Student: What surface does this 87-residue minibinder cover on its target, a YopX domain-containing protein from a Bacteroidota bacterium?

Target: MGSRFKFKAWDKDKKLLIRPGNVSFQKGELVIPNCVILQYTGFVDKLGQEIYEDDILLIGDIKYHVFWDNQEHTWNYKSQSQSIKMNRVFALTTVIGYNAYERGEKE

Starting binder: MTFKEIMKAAKEMLEKIKNNPDDLSDEDEDELQDLLIFRIDVAADSKSKDERKESLELLKQFAKALENNPQFKDIYLSLLPAIGDIQ

Tutor: Binder helices 2 and 4 cover a helical stretch of the target bearing Arg88, Val89, Phe90, Leu92 and Thr93, loop residues Ile84, Lys85 and Asn87, and strand residues including Ile59 and Tyr77. All structures and binding effects here are model predictions, and experiments might show otherwise.

Student: The first round changes binder Ile37 to Val. It sits in helix 2, against target Arg88, Val89 and Leu92.

Tutor: The modelled interaction gets stronger, so this becomes the working design. Valine keeps those partners, while target Arg88 gains a salt bridge and backbone hydrogen bond with binder Asp30, plus packing from binder Gln33. The shorter side chain may let the helix settle closer.

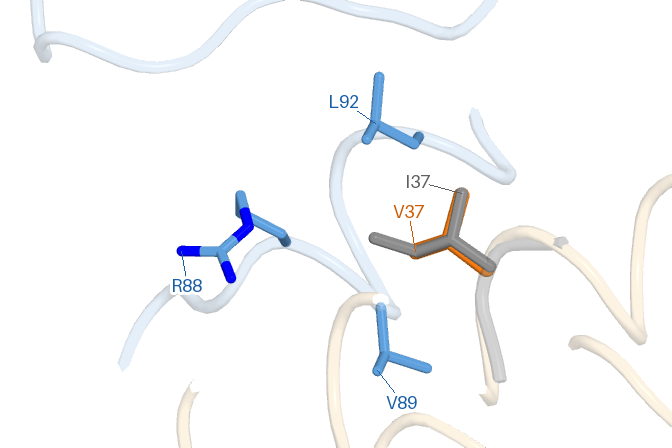
Ile37 to Val beside Arg88, Val89 and Leu92, with the old side chain gray, the new one orange and target residues blue. In every panel, a dashed line is a polar contact in that particular model; the text goes by what most predictions agree on, which may be fewer bonds.

Student: Next come Ile6 to Gly and Leu14 to Ile, both off the interface in helix 1, with Pro81 to Ile in helix 4, where proline touches target Ile59.

Tutor: The calculation favors them, and all three carry forward. Ile81 reaches target Tyr64, Tyr77 and Phe90. Binder Ile75 picks up target Asn87, while binder Ala82 leaves Thr93. A hydrocarbon side chain plausibly suits that aromatic patch, though the credit belongs to the set.

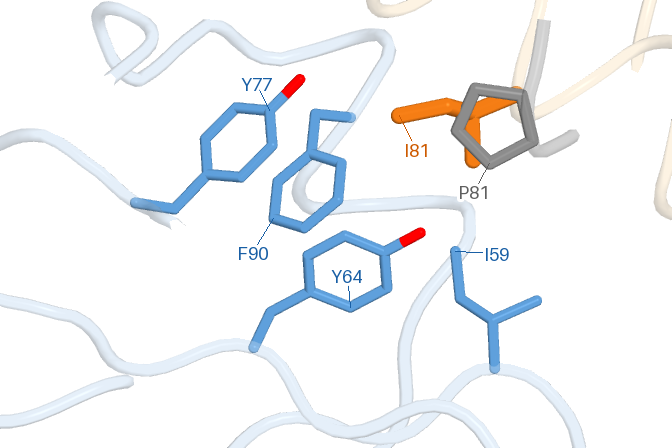
Pro81 to Ile with target Ile59, Tyr64, Tyr77 and Phe90.

Student: What about Leu77 to Lys? That helix 4 leucine rests on target Ile84.

Tutor: It is strongly disfavored by the calculation, with no reliable binding arrangement found. Putting a charge against a nonpolar side chain is the likely cost.

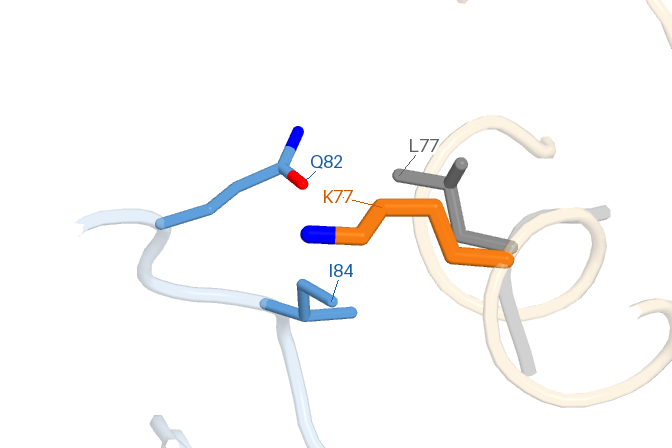
Leu77 to Lys, overlaid on the earlier pose, near target Gln82 and Ile84.

Student: Now Glu31 to Ala, Asp74 to Asn and Ile81 to Pro. Glu31 has no stable partner, Asp74 in helix 4 lies against target Ile84 and Lys85, and Ile81 meets the aromatic patch.

Tutor: The modelled interaction gets much weaker. The binder shifts, Asn74 only grazes target Ile84 and Asn87, and Pro81 holds no lasting contact. Losing the aromatic packing probably contributes.

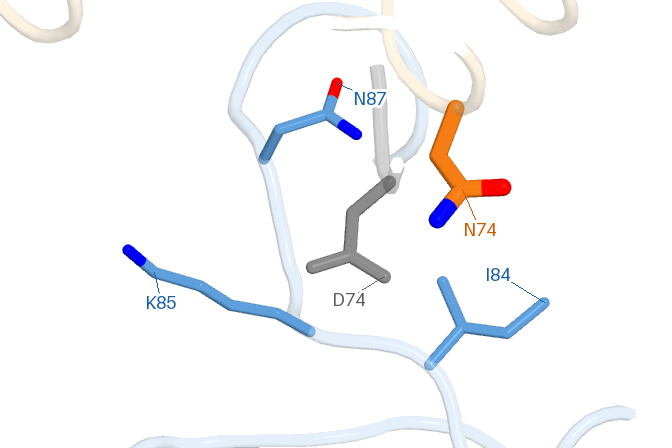
Asp74 to Asn with target Ile84, Lys85 and Asn87.

Student: Suppose we take Asp74 to Tyr, Leu77 to Trp and Asp85 to Thr. The first two touch the target loop at Ile84, and Asp85 touches target Ile59 and Thr93.

Tutor: The prediction is about level, so the working design stays. Tyr74 lies against target Lys85 and Asn87, Trp77 keeps Ile84, and Thr85 keeps only Thr93. Binder Ile75 loses Asn87. The loop apparently accommodates large rings, although gains and losses could be cancelling.

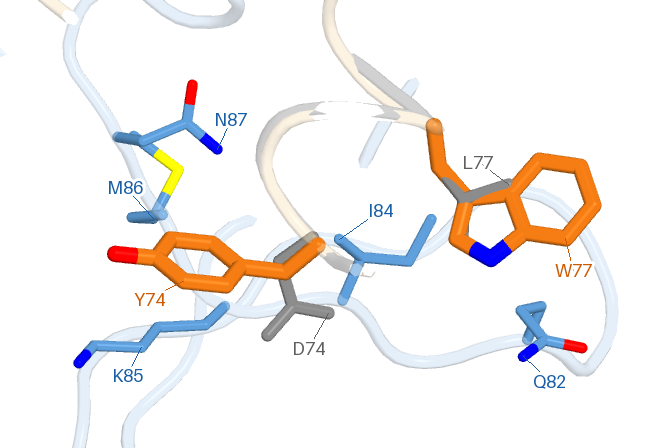
Asp74 to Tyr and Leu77 to Trp beside the target loop, including Ile84, Lys85 and Asn87.

Student: And Leu36 to Ser, where helix 2 leans on target Val89?

Tutor: Predicted binding weakens sharply, and the binder cannot be placed with confidence. Serine is probably too small and polar to cover the valine.

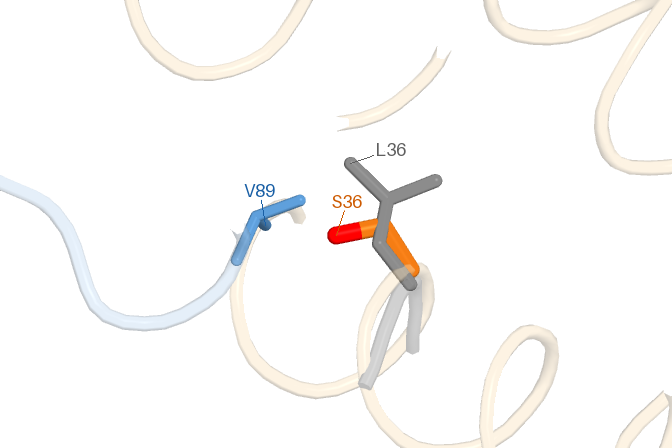
Leu36 to Ser, overlaid on the earlier pose, with target Val89.

Student: How does Asp74 to Thr fare alone, beside target Ile84 and Lys85?

Tutor: The calculation disfavors it heavily. Threonine keeps both partners, but binder Gln33 stops packing on target Arg88, and binder Ile75 loses Asn87. Lost charge is an incomplete explanation, since the tyrosine combination is tolerated. Threonine's branching near the backbone may disturb the fit.

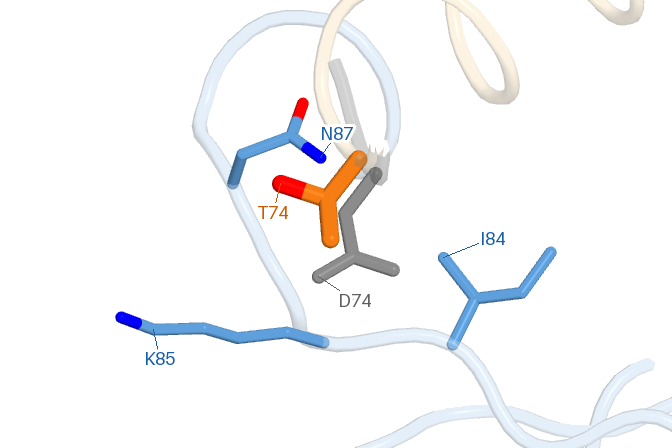
Asp74 to Thr with target Ile84, Lys85 and Asn87.

Student: Asp34 in helix 2 forms a salt bridge with target Arg88. What does Asp34 to Ile do?

Tutor: It makes the modelled interaction far weaker, leaving no dependable pose. Isoleucine offers neither a charge nor a hydrogen bond acceptor on its side chain, which likely leaves the arginine poorly matched.

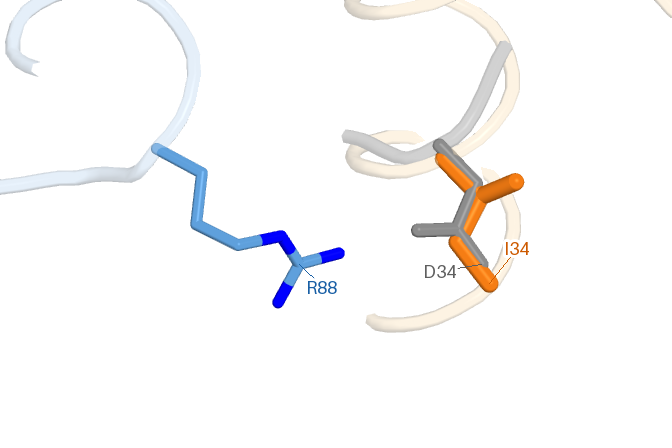
Asp34 to Ile, overlaid on the earlier pose, facing target Arg88.

Student: Consider Pro21 to Gly, in a loop away from the target, with Val37 to Ile and Leu79 to Ala. Val37 meets target Arg88, Val89 and Leu92, while Leu79 in helix 4 just brushes Val89.

Tutor: This set is disfavored by the calculation. Ile37 and Ala79 keep the same partners, so contacts don't explain it, but the result agrees with the earlier preference for valine.

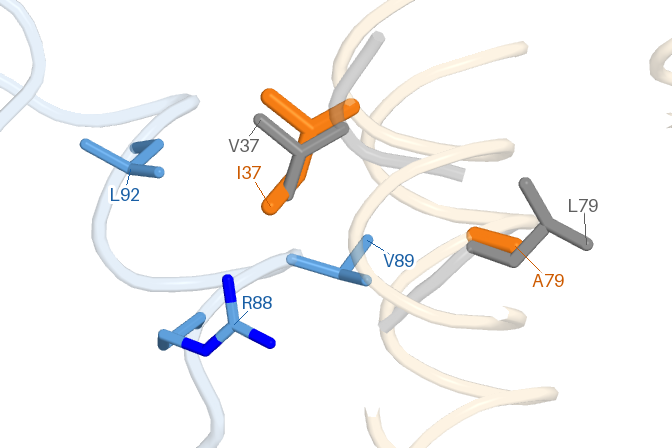
Val37 to Ile and Leu79 to Ala near target Arg88, Val89 and Leu92.

Student: What if Leu79 to Tyr is the only change, at that glancing contact with target Val89?

Tutor: The modelled interaction becomes much weaker, and the binder's placement is uncertain. So light a contact says little about why. Perhaps the ring and its hydroxyl disrupt the binder's own packing.

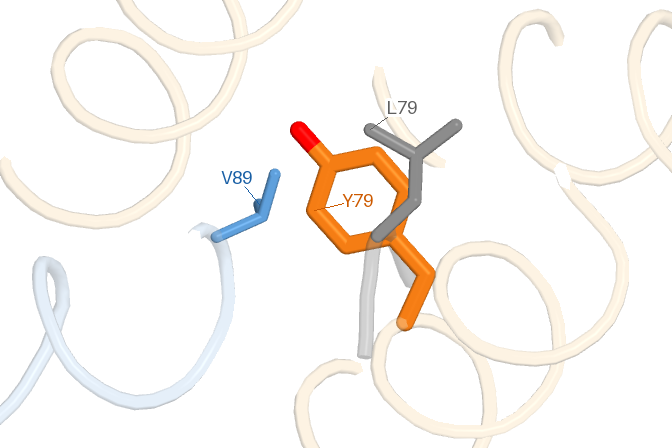
Leu79 to Tyr near target Val89.

Student: Then Gln33 to Asn, Asp74 to Ser and Ile81 to Leu. Gln33 hydrogen bonds to the backbone of target Arg88, Asp74 meets Ile84 and Lys85, and Ile81 meets the aromatics.

Tutor: Together they are strongly disfavored in the calculation, and no convincing complex emerges. Asparagine may fall short of that backbone, but three interface positions change at once, so the cause stays open.

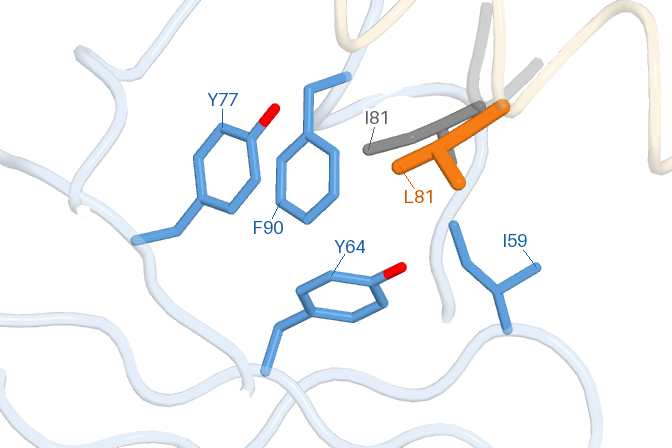
Ile81 to Leu, overlaid on the earlier pose, with target Ile59, Tyr64, Tyr77 and Phe90.

Student: How about Asp74 to Phe, Leu79 to Met and Ile81 to Asp? These face the target's loop, Val89 and aromatic patch, respectively.

Tutor: Predicted binding drops steeply, without a trustworthy pose. A carboxylate among aromatic rings is a plausible culprit, though it isn't tested alone.

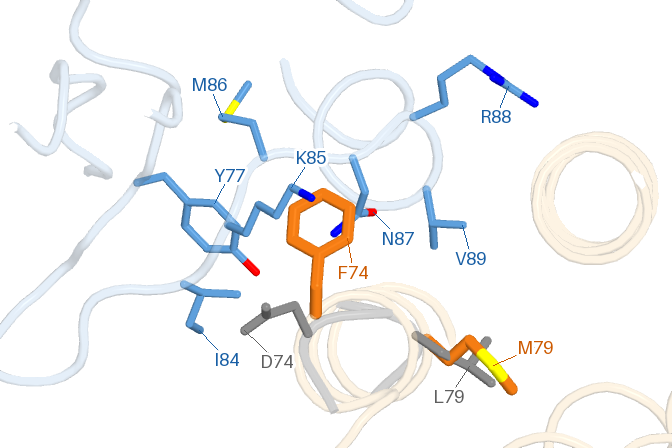
Asp74 to Phe and Leu79 to Met, overlaid on the earlier pose, near target residues including Ile84, Lys85 and Val89.

Student: Ile75 in helix 4 sits against target Asn87. What happens with Ile75 to Met?

Tutor: The modelled interaction gets far weaker. Methionine only skims target Asn87 and Val89, and binder Gln33 loses its packing against Arg88. Isoleucine's compact shape may brace this region better than a flexible chain.

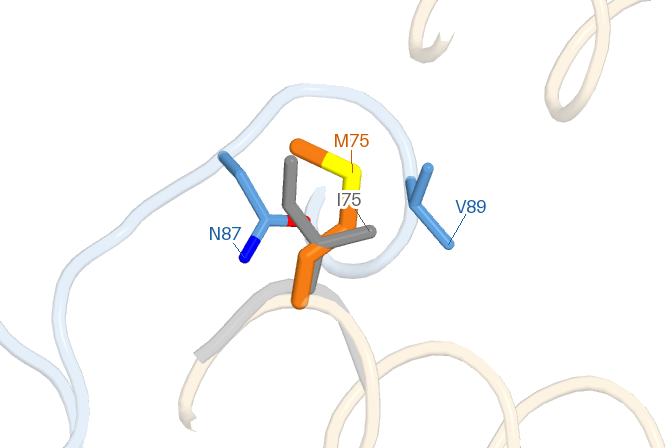
Ile75 to Met with target Asn87 and Val89.

Student: Next are Asp34 to Glu, Val37 to Ala and Leu79 to Phe. Asp34 pairs with target Arg88, Val37 touches Arg88, Val89 and Leu92, and Leu79 brushes Val89.

Tutor: The calculation disfavors this by a wide margin. Glu34 keeps the salt bridge and Phe79 still brushes Val89, but Ala37 retains only Leu92. Binder Asp30 loses its backbone hydrogen bond and Ile81 loses target Phe90, though Ala82 regains Thr93. Keeping the charge pair apparently cannot offset the other disturbances.

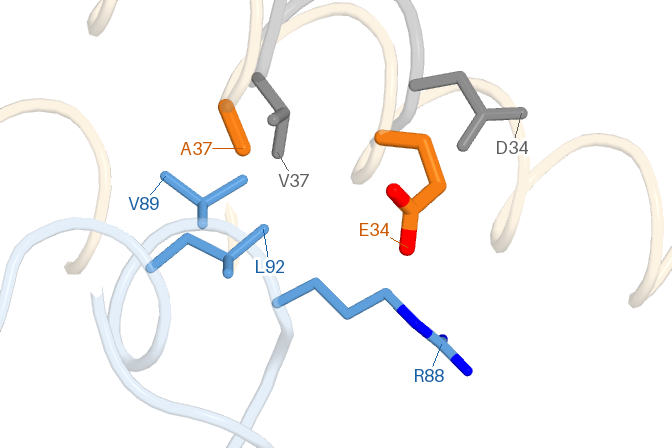
Val37 to Ala and Asp34 to Glu with target Arg88, Val89 and Leu92.

Student: What of Glu12 to Ala in helix 1, Asn20 to Glu in a loop and Ile86 to Val in helix 4? None of the old residues steadily touches the target.

Tutor: The modelled interaction gets stronger, and all three join the working design. The new residues make no lasting contact either, but binder Asp74 gains a hydrogen bond to the backbone of target Lys85. The effect seems indirect and can't be assigned to one change.

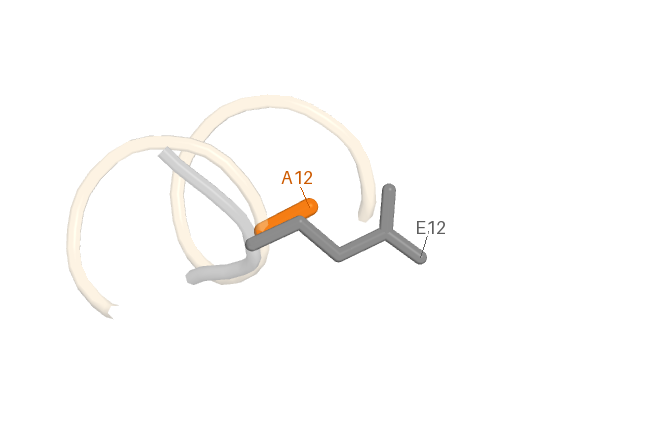
Glu12 to Ala, with no target residue close enough to be drawn.

Student: And Asp34 to Asn, at the salt bridge with target Arg88?

Tutor: Predicted binding is essentially unchanged, and we keep aspartate. Asparagine hydrogen bonds to Arg88 instead. Set beside the isoleucine result, this suggests that a well-placed polar group matters more than charge here, perhaps because binder Asp30 also pairs with the arginine.

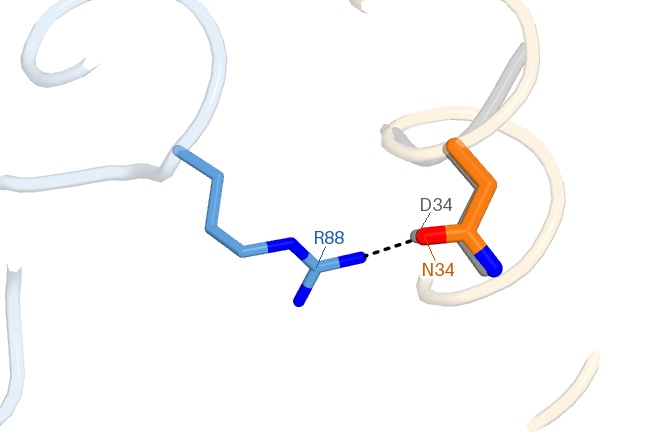
Asp34 to Asn facing target Arg88.

Student: Now Asp34 to Ser, Lys73 to Arg and Asp74 to Gln. Asp34 pairs with target Arg88, Lys73 grazes Gln82, and Asp74 meets Ile84 and bonds to the Lys85 backbone.

Tutor: The modelled interaction is much weaker, and the binder moves. Ser34 still hydrogen bonds to Arg88, but Arg73 has no stable partner and Gln74 keeps only Ile84. The binder also loses Asp30's salt bridge and the packing from Gln33 and Leu77. Both helices seem to loosen their hold.

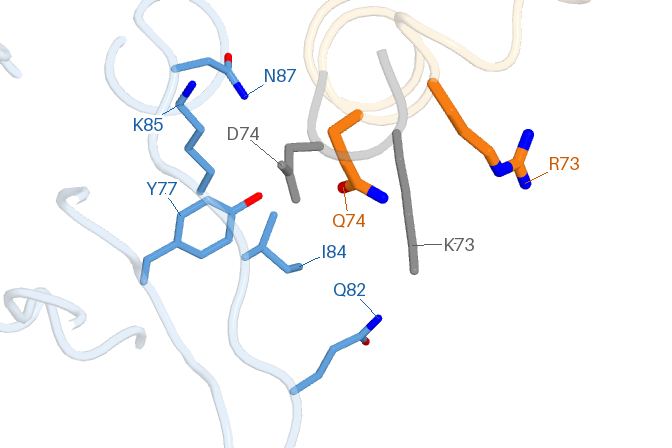
Asp74 to Gln and Lys73 to Arg near target residues including Gln82, Ile84 and Lys85.

Student: What about Val37 to Ala, Leu77 to Ile and Leu79 to Phe? Val37 sits on the target's helical stretch, Leu77 on Ile84, and Leu79 just reaches Val89.

Tutor: The calculation disfavors the combination. Ile77 and Phe79 keep their partners and binder Gln33 gains target Asn87, but Ala37 loses Arg88 and hardly reaches Val89 or Leu92. Alanine may be too small.

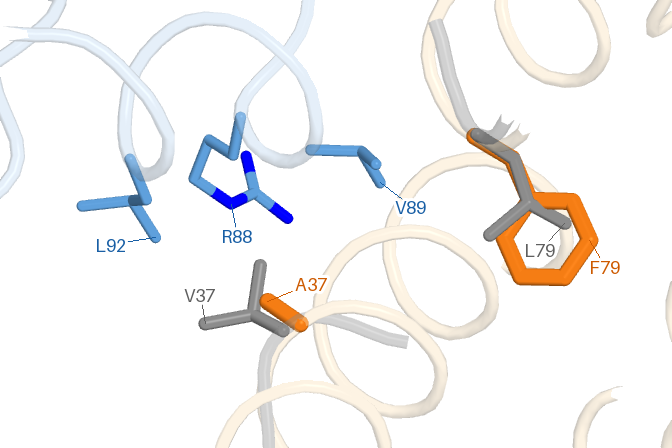
Val37 to Ala and Leu79 to Phe near target Arg88, Val89 and Leu92.

Student: Which design comes out best overall?

Tutor: The one carrying Ile6 to Gly, Glu12 to Ala, Leu14 to Ile, Asn20 to Glu, Ile37 to Val, Pro81 to Ile and Ile86 to Val. Its modelled interaction is far stronger than at the start, and its interface is confidently predicted.

Final binder: MTFKEGMKAAKAMIEKIKNEPDDLSDEDEDELQDLLVFRIDVAADSKSKDERKESLELLKQFAKALENNPQFKDIYLSLLIAIGDVQ

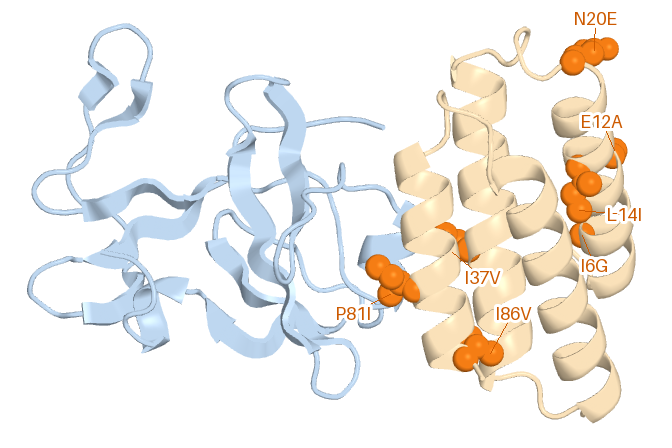
The whole final complex, with the target pale blue, the binder pale orange and side chains that differ from the start as orange spheres.

Student: So what does this target want from a binder?

Tutor: The predictions favor polar partners around target Arg88: binder Asp30, Gln33, and either Asp or Asn at 34. Target Val89 and Leu92 suit nonpolar cover, with leucine at binder position 36 and valine ahead of isoleucine at 37.

On helix 4, the favored design places Asp74 at the target's Lys85 backbone, Ile75 on Asn87, a nonpolar residue at 77 on Ile84, and Ile81 on Tyr64, Tyr77 and Phe90. Binder Ser78, never varied, hydrogen bonds to target Tyr77 and Asn87, while Asp85 meets Ile59 and Thr93.

The clearest things to avoid, each disfavored alone in the calculation, are isoleucine at binder position 34, serine at 36, threonine at 74, methionine at 75, lysine at 77 and tyrosine at 79. Alanine at 37 and proline or aspartate at 81 also look unpromising, though that evidence comes from combined changes.